User: My target is a bacterial ABM domain-containing protein. What is the site like where a nanobody is modelled against it?

Reply: It spans helices, strands and loops, with aromatic and aliphatic side chains alongside an acidic stretch. All structures and effects on binding discussed here come from computation, not measurement.

User: These are the sequences, numbered sequentially along each chain rather than by an antibody scheme.

Target: MSKVLFTIQYEIKPANRNDYLNVIKELKNLLSLDGIESYNVFEVKGKENHFYEVYKFASEEAYEAFDDDQNERINILINKLNDMTLGTKYTTLYELQIP

Starting nanobody: EVKLVESGGGLVQPGGSLRLSCAASGFSFRSYVMAWYRQTPGKQRDLVADIAMFVFTNYGDSVKGRFTISRDNTKNTVYLQMNSLKPEDTAVYYCTAREPNPLNSDPSDWSWGQGTQVTVSS

Predicted starting complex, target first:
């Protein structure tokens, strides 16, 4: 089965950095439980306060199940991120099966 | 064939509310980024709101806190709840769909509905 990456890139205002990191920390703790392979957040080299969130799923089924999952606390945290983020762009990538 | 049909536009007084709907067909709805854009005469289309998978959303600054985008994957429909409407919100509102692909940044390559008019006037 092909793995799936879902990535979200955006900028935040400098004034929101501490609140943003606290939200990301809690979100990562919740997402590091069973349900996804990994969740990682990267800051763009040379562009402070520009971030990539990277969700990795073991399969397309796992990716779709996460969309259908109604975990209330995760949704609250994502809504907090939505309030802090600017210029958001979304990318979904599927693992190429290389023999 | 991608098909997007907007509805719910109309005339409303300042402070009022409207709910726009966009019925979608011809693509794998849940994997697409759905969005609302608006356009006034002589201006480019401006982002109102977009929604990706899960609850990831992005809003234009002028509508944050007043408008809410949502989607129903069982009905292949995206909604825009517009509250506390102002005369400045008067525009044609367009539904659009795109794959979440960073190489597809040109809005002319996205799928667009025909638009629905929202007029906020006393």
């Amino acid at each position: 089965m092909s793995k799936v990456l879902f990535t979200i890139q955006y900028e935040i205002k400098p004034a929101n950095r501490n609140d943003y990191l606290n939200v990301i920390k809690e979100l990562k703790n919740l997402l590091s439980l069973d349900g996804i392979e990994s969740y990682n957040v990267f800051e763009v080299k040379g562009k402070e306060n520009h971030f990539y969130e990277v969700y990795k799923f073991a399969s397309e089924e796992a990716y779709e199940a996460f969309d259908d999952d109604q975990n209330e606390r995760i949704n609250i945290l994502i809504n907090k991120l939505n309030d802090m983020t600017l210029g958001t762009k979304y990318t979904t990538l599927y693992e190429l099966q290389i023999p | 064939e991608v098909k997007l049909v907007e509805s719910g536009g109309g005339l409303v007084q300042p402070g009022g509310s409207l709910r726009l709907s966009c019925a979608a067909s011809g693509f794998s709805f849940r994997s697409y980024v759905m969005a609302w854009y608006r356009q006034t005469p002589g201006k480019q289309r401006d982002l109102v709101a977009d929604i990706a998978m899960f609850v990831f959303t992005n809003y234009g600054d002028s509508v944050k806190g007043r408008f809410t985008i949502s989607r129903d994957n069982t009905k292949n429909t995206v909604y825009l709840q517009m509250n506390s409407l102002k005369p400045e919100d008067t525009a044609v509102y367009y539904c659009t769909a795109r794959e979440p692909n960073p190489l597809n940044s040109d809005p002319s390559d996205w799928s667009w509905g025909q638009g629905t008019q929202v007029t906020v006037s006393s």

Each design is compared with the best so far, the reference. What happens with the nanobody replacements A52R and V55W?

Reply: Both are in CDR2. A52 rests against target Y90, while V55 touches target N75 and I78 and hydrogen-bonds through its backbone to target N82. The design is a far poorer predicted binder, with no reliable pose. Crowding by the larger side chains is plausible, but neither can be blamed separately.

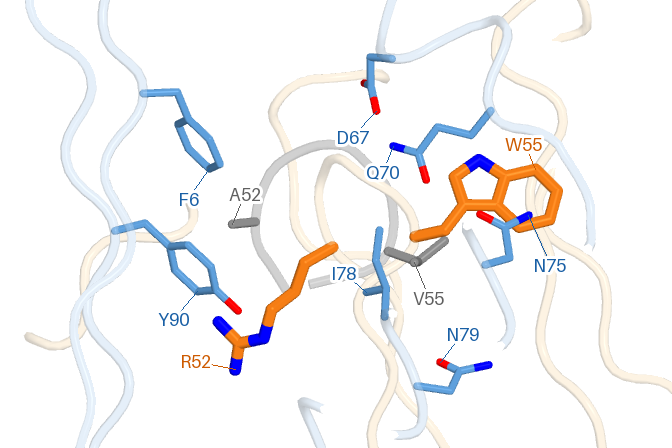
A52R and V55W near target N75, I78 and Y90, with old side chains gray, new ones orange and target residues blue. These views use one predicted model apiece and draw its polar contacts as dashes; the text counts only contacts that most of the models share.

User: What about D50E?

Reply: D50, in CDR2, lies against target Y90 and hydrogen-bonds to it. Predicted binding is about the same, so the start remains the reference. The glutamate only grazes that tyrosine, and binder F54 loses contact with target F57. The hydrogen bond appears dispensable.

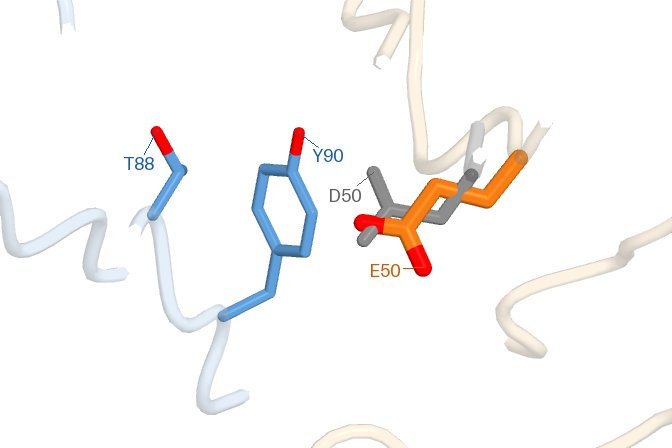
D50E beside target T88 and Y90.

User: And D50N together with A52S?

Reply: Both original residues contact target Y90. The calculation strongly disfavors the pair and cannot place the nanobody with confidence. A hydroxyl may suit the aromatic ring less than alanine's methyl does, or the lost charge may matter; the effects are not separated.

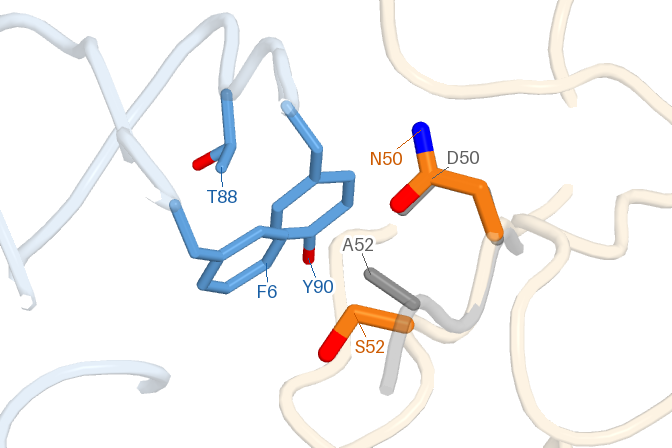
D50N and A52S with target F6, T88 and Y90.

User: How do A52N and M53K fare?

Reply: A52 meets target Y90, and its CDR2 neighbor M53 lies against target Y63 and D67. Together the replacements are expected to hurt. There is no dependable structure to inspect, though burying polar groups where nonpolar ones sit could be costly.

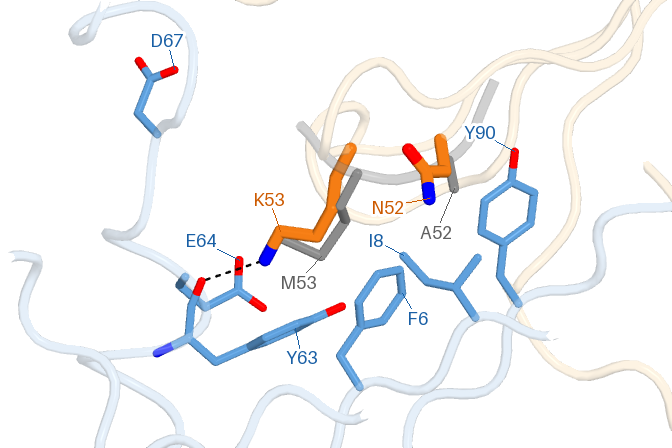
A52N and M53K near target Y63, D67 and Y90.

User: What does N58T do?

Reply: N58, in CDR2, touches target T88. The calculation has no real preference, and the replacement is not kept. Threonine only brushes target T88 and Y90. Binder D50 loses its hydrogen bond, and binder F54 trades target F6 and F57 for I78, suggesting that this region tolerates some rearrangement.

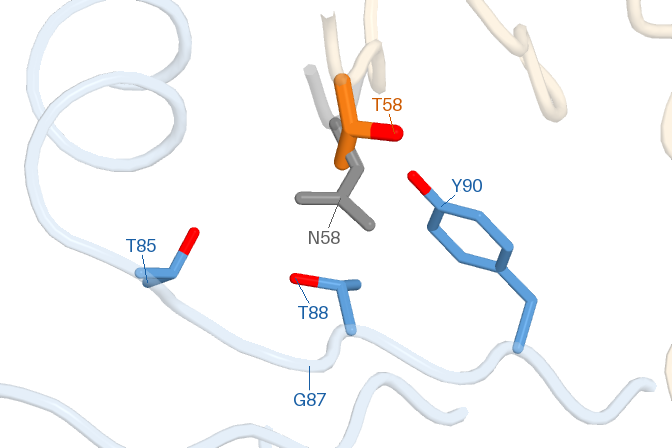
N58T with target T85, G87, T88 and Y90.

User: What about M53N with N101Y?

Reply: M53 contacts target Y63 and D67, whereas N101, in CDR3, scarcely reaches target Y90. This is a poorer predicted binder whose placement is uncertain. Lost hydrophobic packing at binder position 53, the loss of asparagine at 101, or both could be responsible.

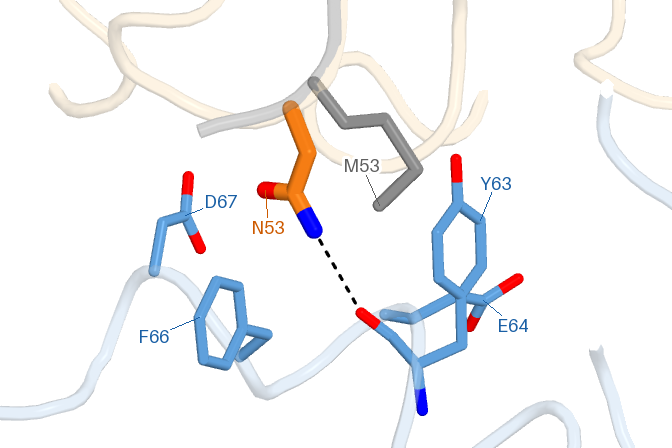
M53N near target Y63, E64, F66 and D67.

User: How does R30K compare?

Reply: R30, in CDR1, leans on target E64 and forms a salt bridge with target D68. The prediction hardly moves, so arginine stays. Lysine keeps the salt bridge and hydrogen-bonds to the backbone of target E64, while binder V55 loses target N75. Either positive side chain seems to suit this acidic stretch.

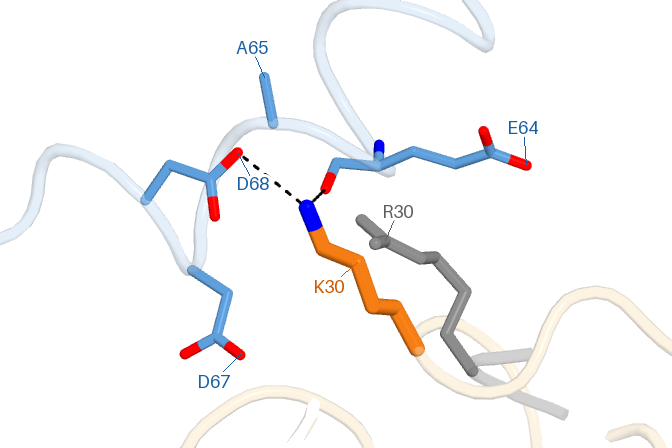
R30K beside target E64, D67 and D68.

User: And M53L?

Reply: This replaces the methionine lying against target Y63 and D67. The design comes out level with the reference in the calculation and is not adopted. Leucine nestles among target F6, Y63 and F66, while binder F54 exchanges target F6 and F57 for N75 and I78. Another sizeable hydrophobic side chain apparently serves equally well.

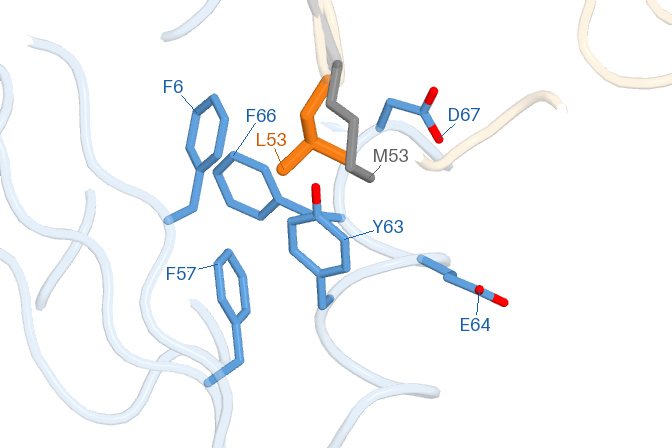
M53L among target F6, Y63, F66 and D67.

User: What happens with N58Y?

Reply: The asparagine touching target T88 becomes an aromatic residue. Predicted binding is essentially unchanged, and the start is still the reference. Tyrosine contacts target L86 instead. With threonine also tolerated, this position seems to depend little on one particular side chain.

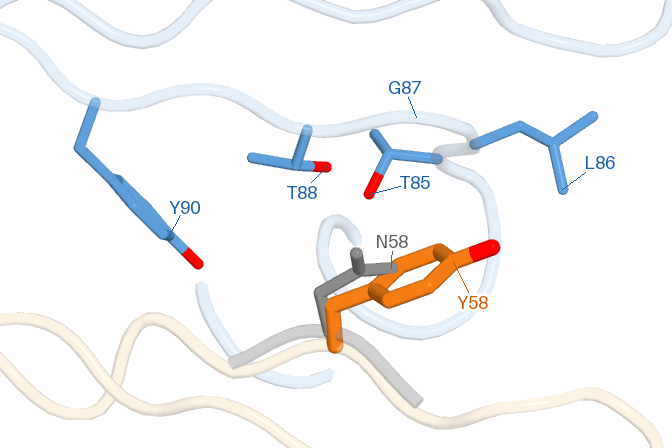
N58Y near target L86, T88 and Y90.

User: What about F56R?

Reply: F56, in CDR2, sits among target F6, I8, Y55, I78 and Y90. The design is a better predicted binder and becomes the reference. Arginine lies along target I8, L81 and Y90, forms a salt bridge with target E53, hydrogen-bonds to target N82 and has a backbone hydrogen bond to target Y90. Its aliphatic stem probably preserves packing while its charged tip satisfies polar partners that phenylalanine cannot.

Other contacts shift too: binder S28 and S31 engage target E64 and Y63, respectively, while binder R30 loses its salt bridge and binder D50 its hydrogen bond.

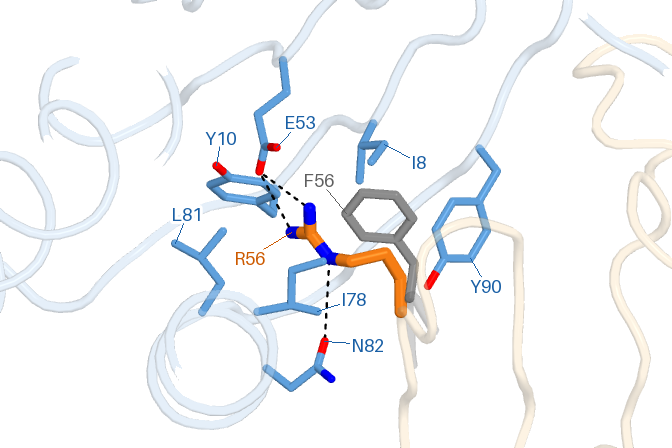
F56R with target I8, E53, L81, N82 and Y90.

User: How does P102A fare?

Reply: P102, in CDR3, rests on target T91. The calculation favors the replacement, which joins F56R in the reference. Alanine touches target K89, and its backbone hydrogen-bonds to the target Y90 backbone and to target T91. Binder F54 also gains contact with target D68. Removing proline's ring frees an amide hydrogen and relaxes the backbone, which likely lets the loop pair with the target strand.

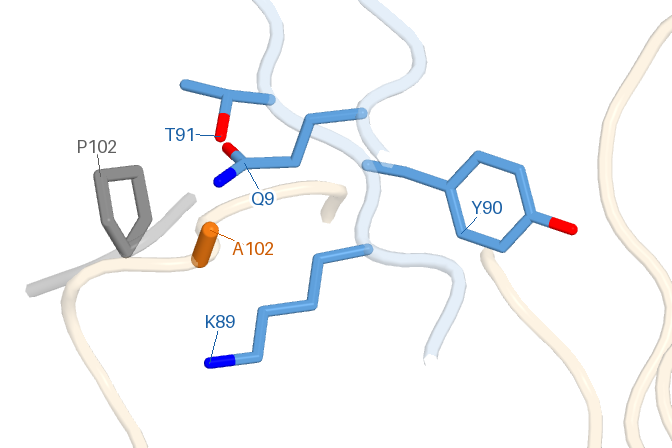
P102A beside target K89, Y90 and T91.

User: And S31G with P100A?

Reply: S31, in CDR1, touches target Y63. P100, in CDR3, contacts target F6, Y90, T91 and T92, pairing backbones with T92. These replacements are expected to hurt and are not kept. Glycine hardly reaches target Y63, and alanine retains the backbone bond but loses packing against target F6 and T92. Binder F54 also loses target I36 and D68. Reduced packing at either replaced position could explain the result.

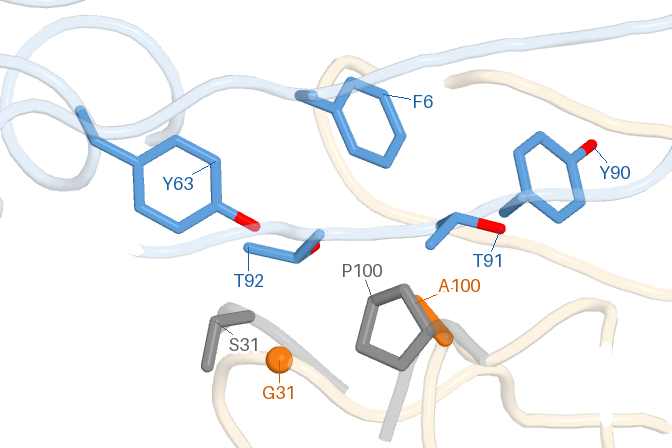
S31G and P100A with target F6, Y63, Y90, T91 and T92.

User: What does R56F do in this reference?

Reply: It removes the arginine that reaches target E53 and N82 and lies along target I8, L81 and Y90. The result is a much poorer predicted binder. Phenylalanine contacts target F6, I8, Y55, I78 and Y90 and keeps the backbone bond, but the salt bridge and side-chain hydrogen bond disappear. Hydrophobic contact apparently cannot compensate, so arginine stays.

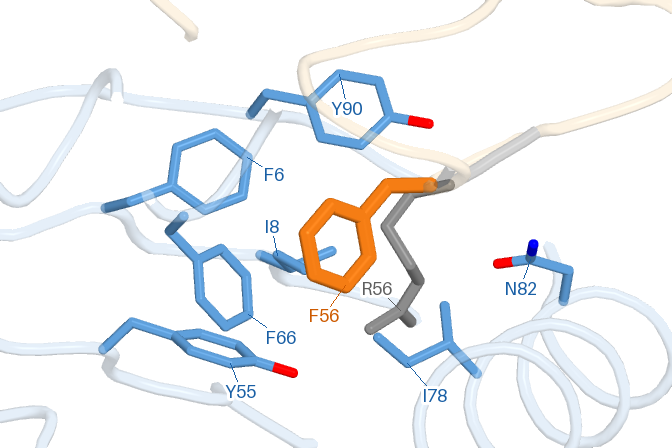
R56F among target F6, I8, Y55, I78, N82 and Y90.

User: What about V33M?

Reply: V33, in CDR1, sits against target Y90. Methionine is disfavored by the calculation. It touches the same tyrosine, but binder R56 loses its hydrogen bond to target N82. The longer side chain may disturb that nearby arrangement without finding a new partner of its own.

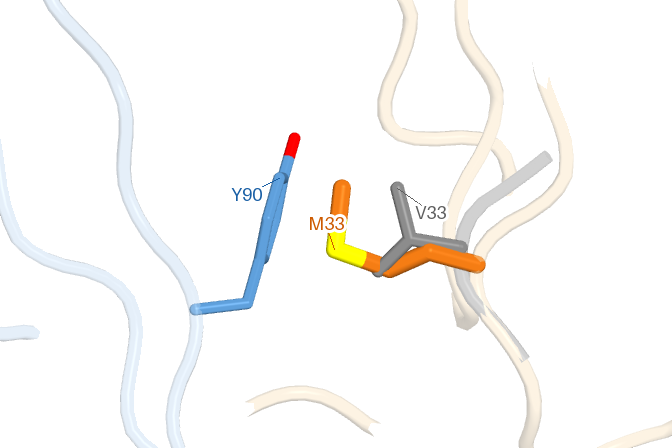
V33M beside target Y90.

User: How does M53T compare?

Reply: In the current reference, M53 contacts target F6, Y63 and F66. Threonine makes a poorer predicted binder. Of those partners it keeps only F6, and binder N58 loses hydrogen bonds to target T88 and Y90. Given that leucine is tolerated in the starting design, threonine is probably too short or too polar for this aromatic cluster.

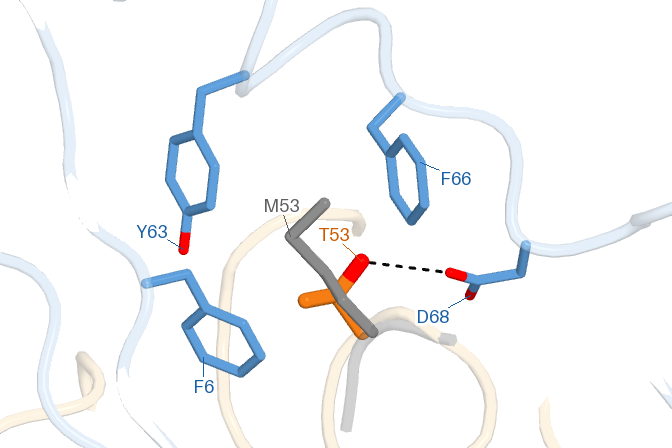
M53T with target F6, Y63, F66 and D68.

User: What happens with S28N and S31K?

Reply: Both are in CDR1, where S28 now has no consistent target contact and S31 touches target Y63. The pair is expected to help and is carried into the reference. N28 hydrogen-bonds to the side chain and backbone of target E64. K31 lies against target Y63 and E64 and hydrogen-bonds to the backbones of target Y63 and F66. Binder R30 adds a salt bridge to target D69, and binder F54 trades target F57 for Q70. Longer hydrogen-bond donors probably reach partners that serine cannot, though neither replacement can be credited alone.

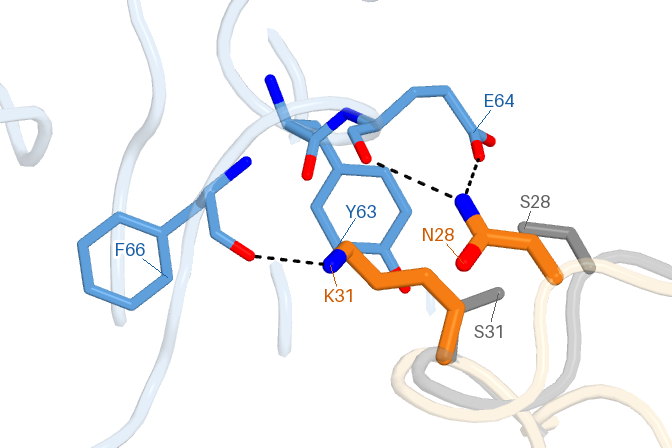
S28N and S31K near target Y63, E64 and F66.

User: And A102V?

Reply: A102 touches target K89 and makes backbone hydrogen bonds with target Y90 and T91. The calculation disfavors valine, so alanine remains. The contacts with target K89 and T91 survive, but the backbone pairing with target Y90 does not. Valine has an amide hydrogen, unlike proline, so its branching may instead hinder the geometry that pairing needs.

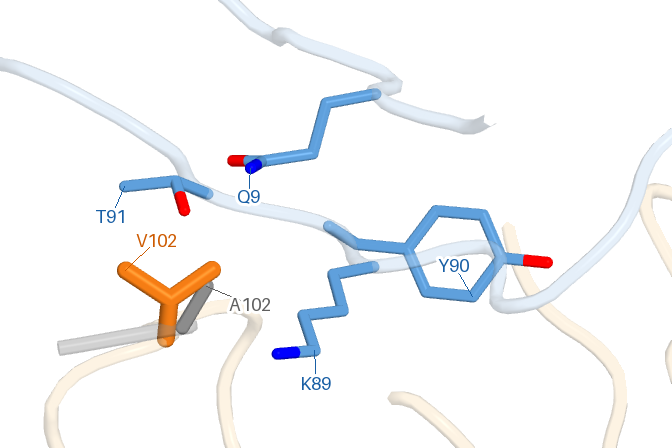
A102V beside target Q9, K89, Y90 and T91.

User: What does R56F do with the CDR1 replacements present?

Reply: R56 still bonds to target E53 and N82 and rests along target I8, L81 and Y90. Phenylalanine is again strongly disfavored by the calculation. It touches target I8, E53, Y55, I78 and Y90, but cannot pair with the glutamate's charge. Binder D50 regains its hydrogen bond to target Y90, while binder N28 loses its bond to the target E64 backbone. Arginine's polar contacts seem important in this setting too.

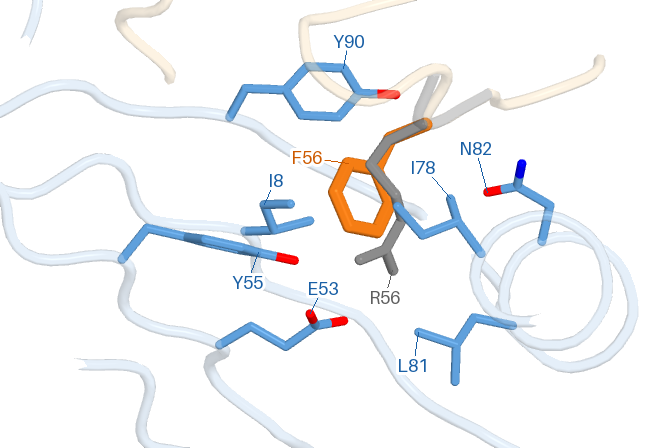
R56F with target I8, E53, Y55, I78, N82 and Y90.

User: What about N101L?

Reply: In the reference, the backbone of N101 hydrogen-bonds with that of target Y90. Leucine is expected to hurt greatly and is not kept. It contacts target T92, but the backbone bond is lost. Binder A102 also loses target K89, and binder M53 and F54 lose target F66 and I36, respectively. Asparagine may support a loop shape that aligns CDR3 with the strand, so a side chain can matter even when the contact runs through the backbone.

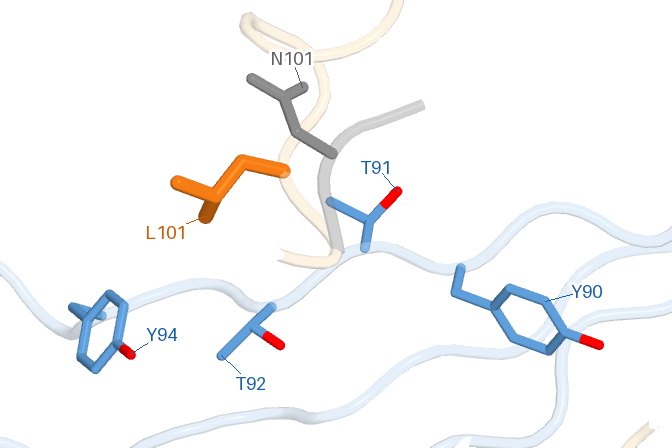
N101L near target Y90, T91, T92 and Y94.

User: Which design is best overall?

Reply: The one carrying S28N, S31K, F56R and P102A. It is a far better predicted binder than the start, and its interface is modelled with confidence.

Its sequence is: EVKLVESGGGLVQPGGSLRLSCAASGFNFRKYVMAWYRQTPGKQRDLVADIAMFVRTNYGDSVKGRFTISRDNTKNTVYLQMNSLKPEDTAVYYCTAREPNALNSDPSDWSWGQGTQVTVSS

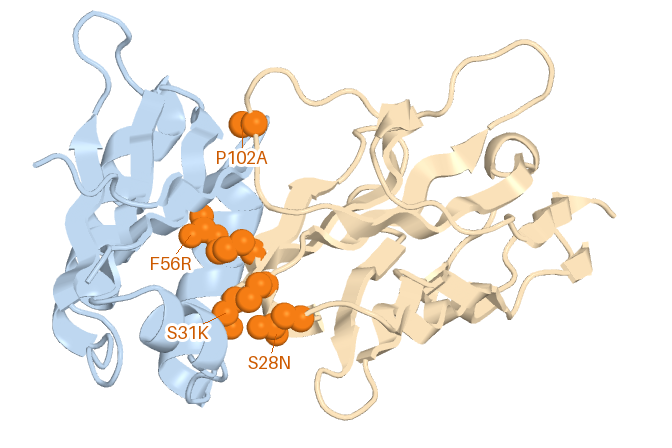
The whole final complex, with the target pale blue, the binder pale orange and the side chains that differ from the start as orange spheres.

User: What does this target want from a binder?

Reply: The predictions most clearly favor arginine at binder position 56, where it combines packing with bonds to target E53 and N82. Nearby, they favor a sizeable hydrophobic residue at binder position 53, methionine or possibly leucine, against target F6, Y63 and F66. Binder F54 packs extensively and binder T57 bonds to target N82, although neither is varied.

In CDR3, the calculation prefers a backbone paired with the target strand from Y90 to T92, as modelled with binder P100, N101 and A102. In CDR1, it favors N28 and K31 together as hydrogen-bond donors, with a positive residue at position 30 facing the target's acidic loop. Binder position 58 looks tolerant, as does glutamate at 50.

The predictions argue against phenylalanine at binder position 56, threonine at 53, methionine at 33, leucine at 101, and proline or valine at 102. They also disfavor shrinking positions 31 and 100 together. Every design that replaces binder A52 is a poorer predicted binder, but each carries a second replacement, so keeping alanine beside target Y90 is a cautious inference.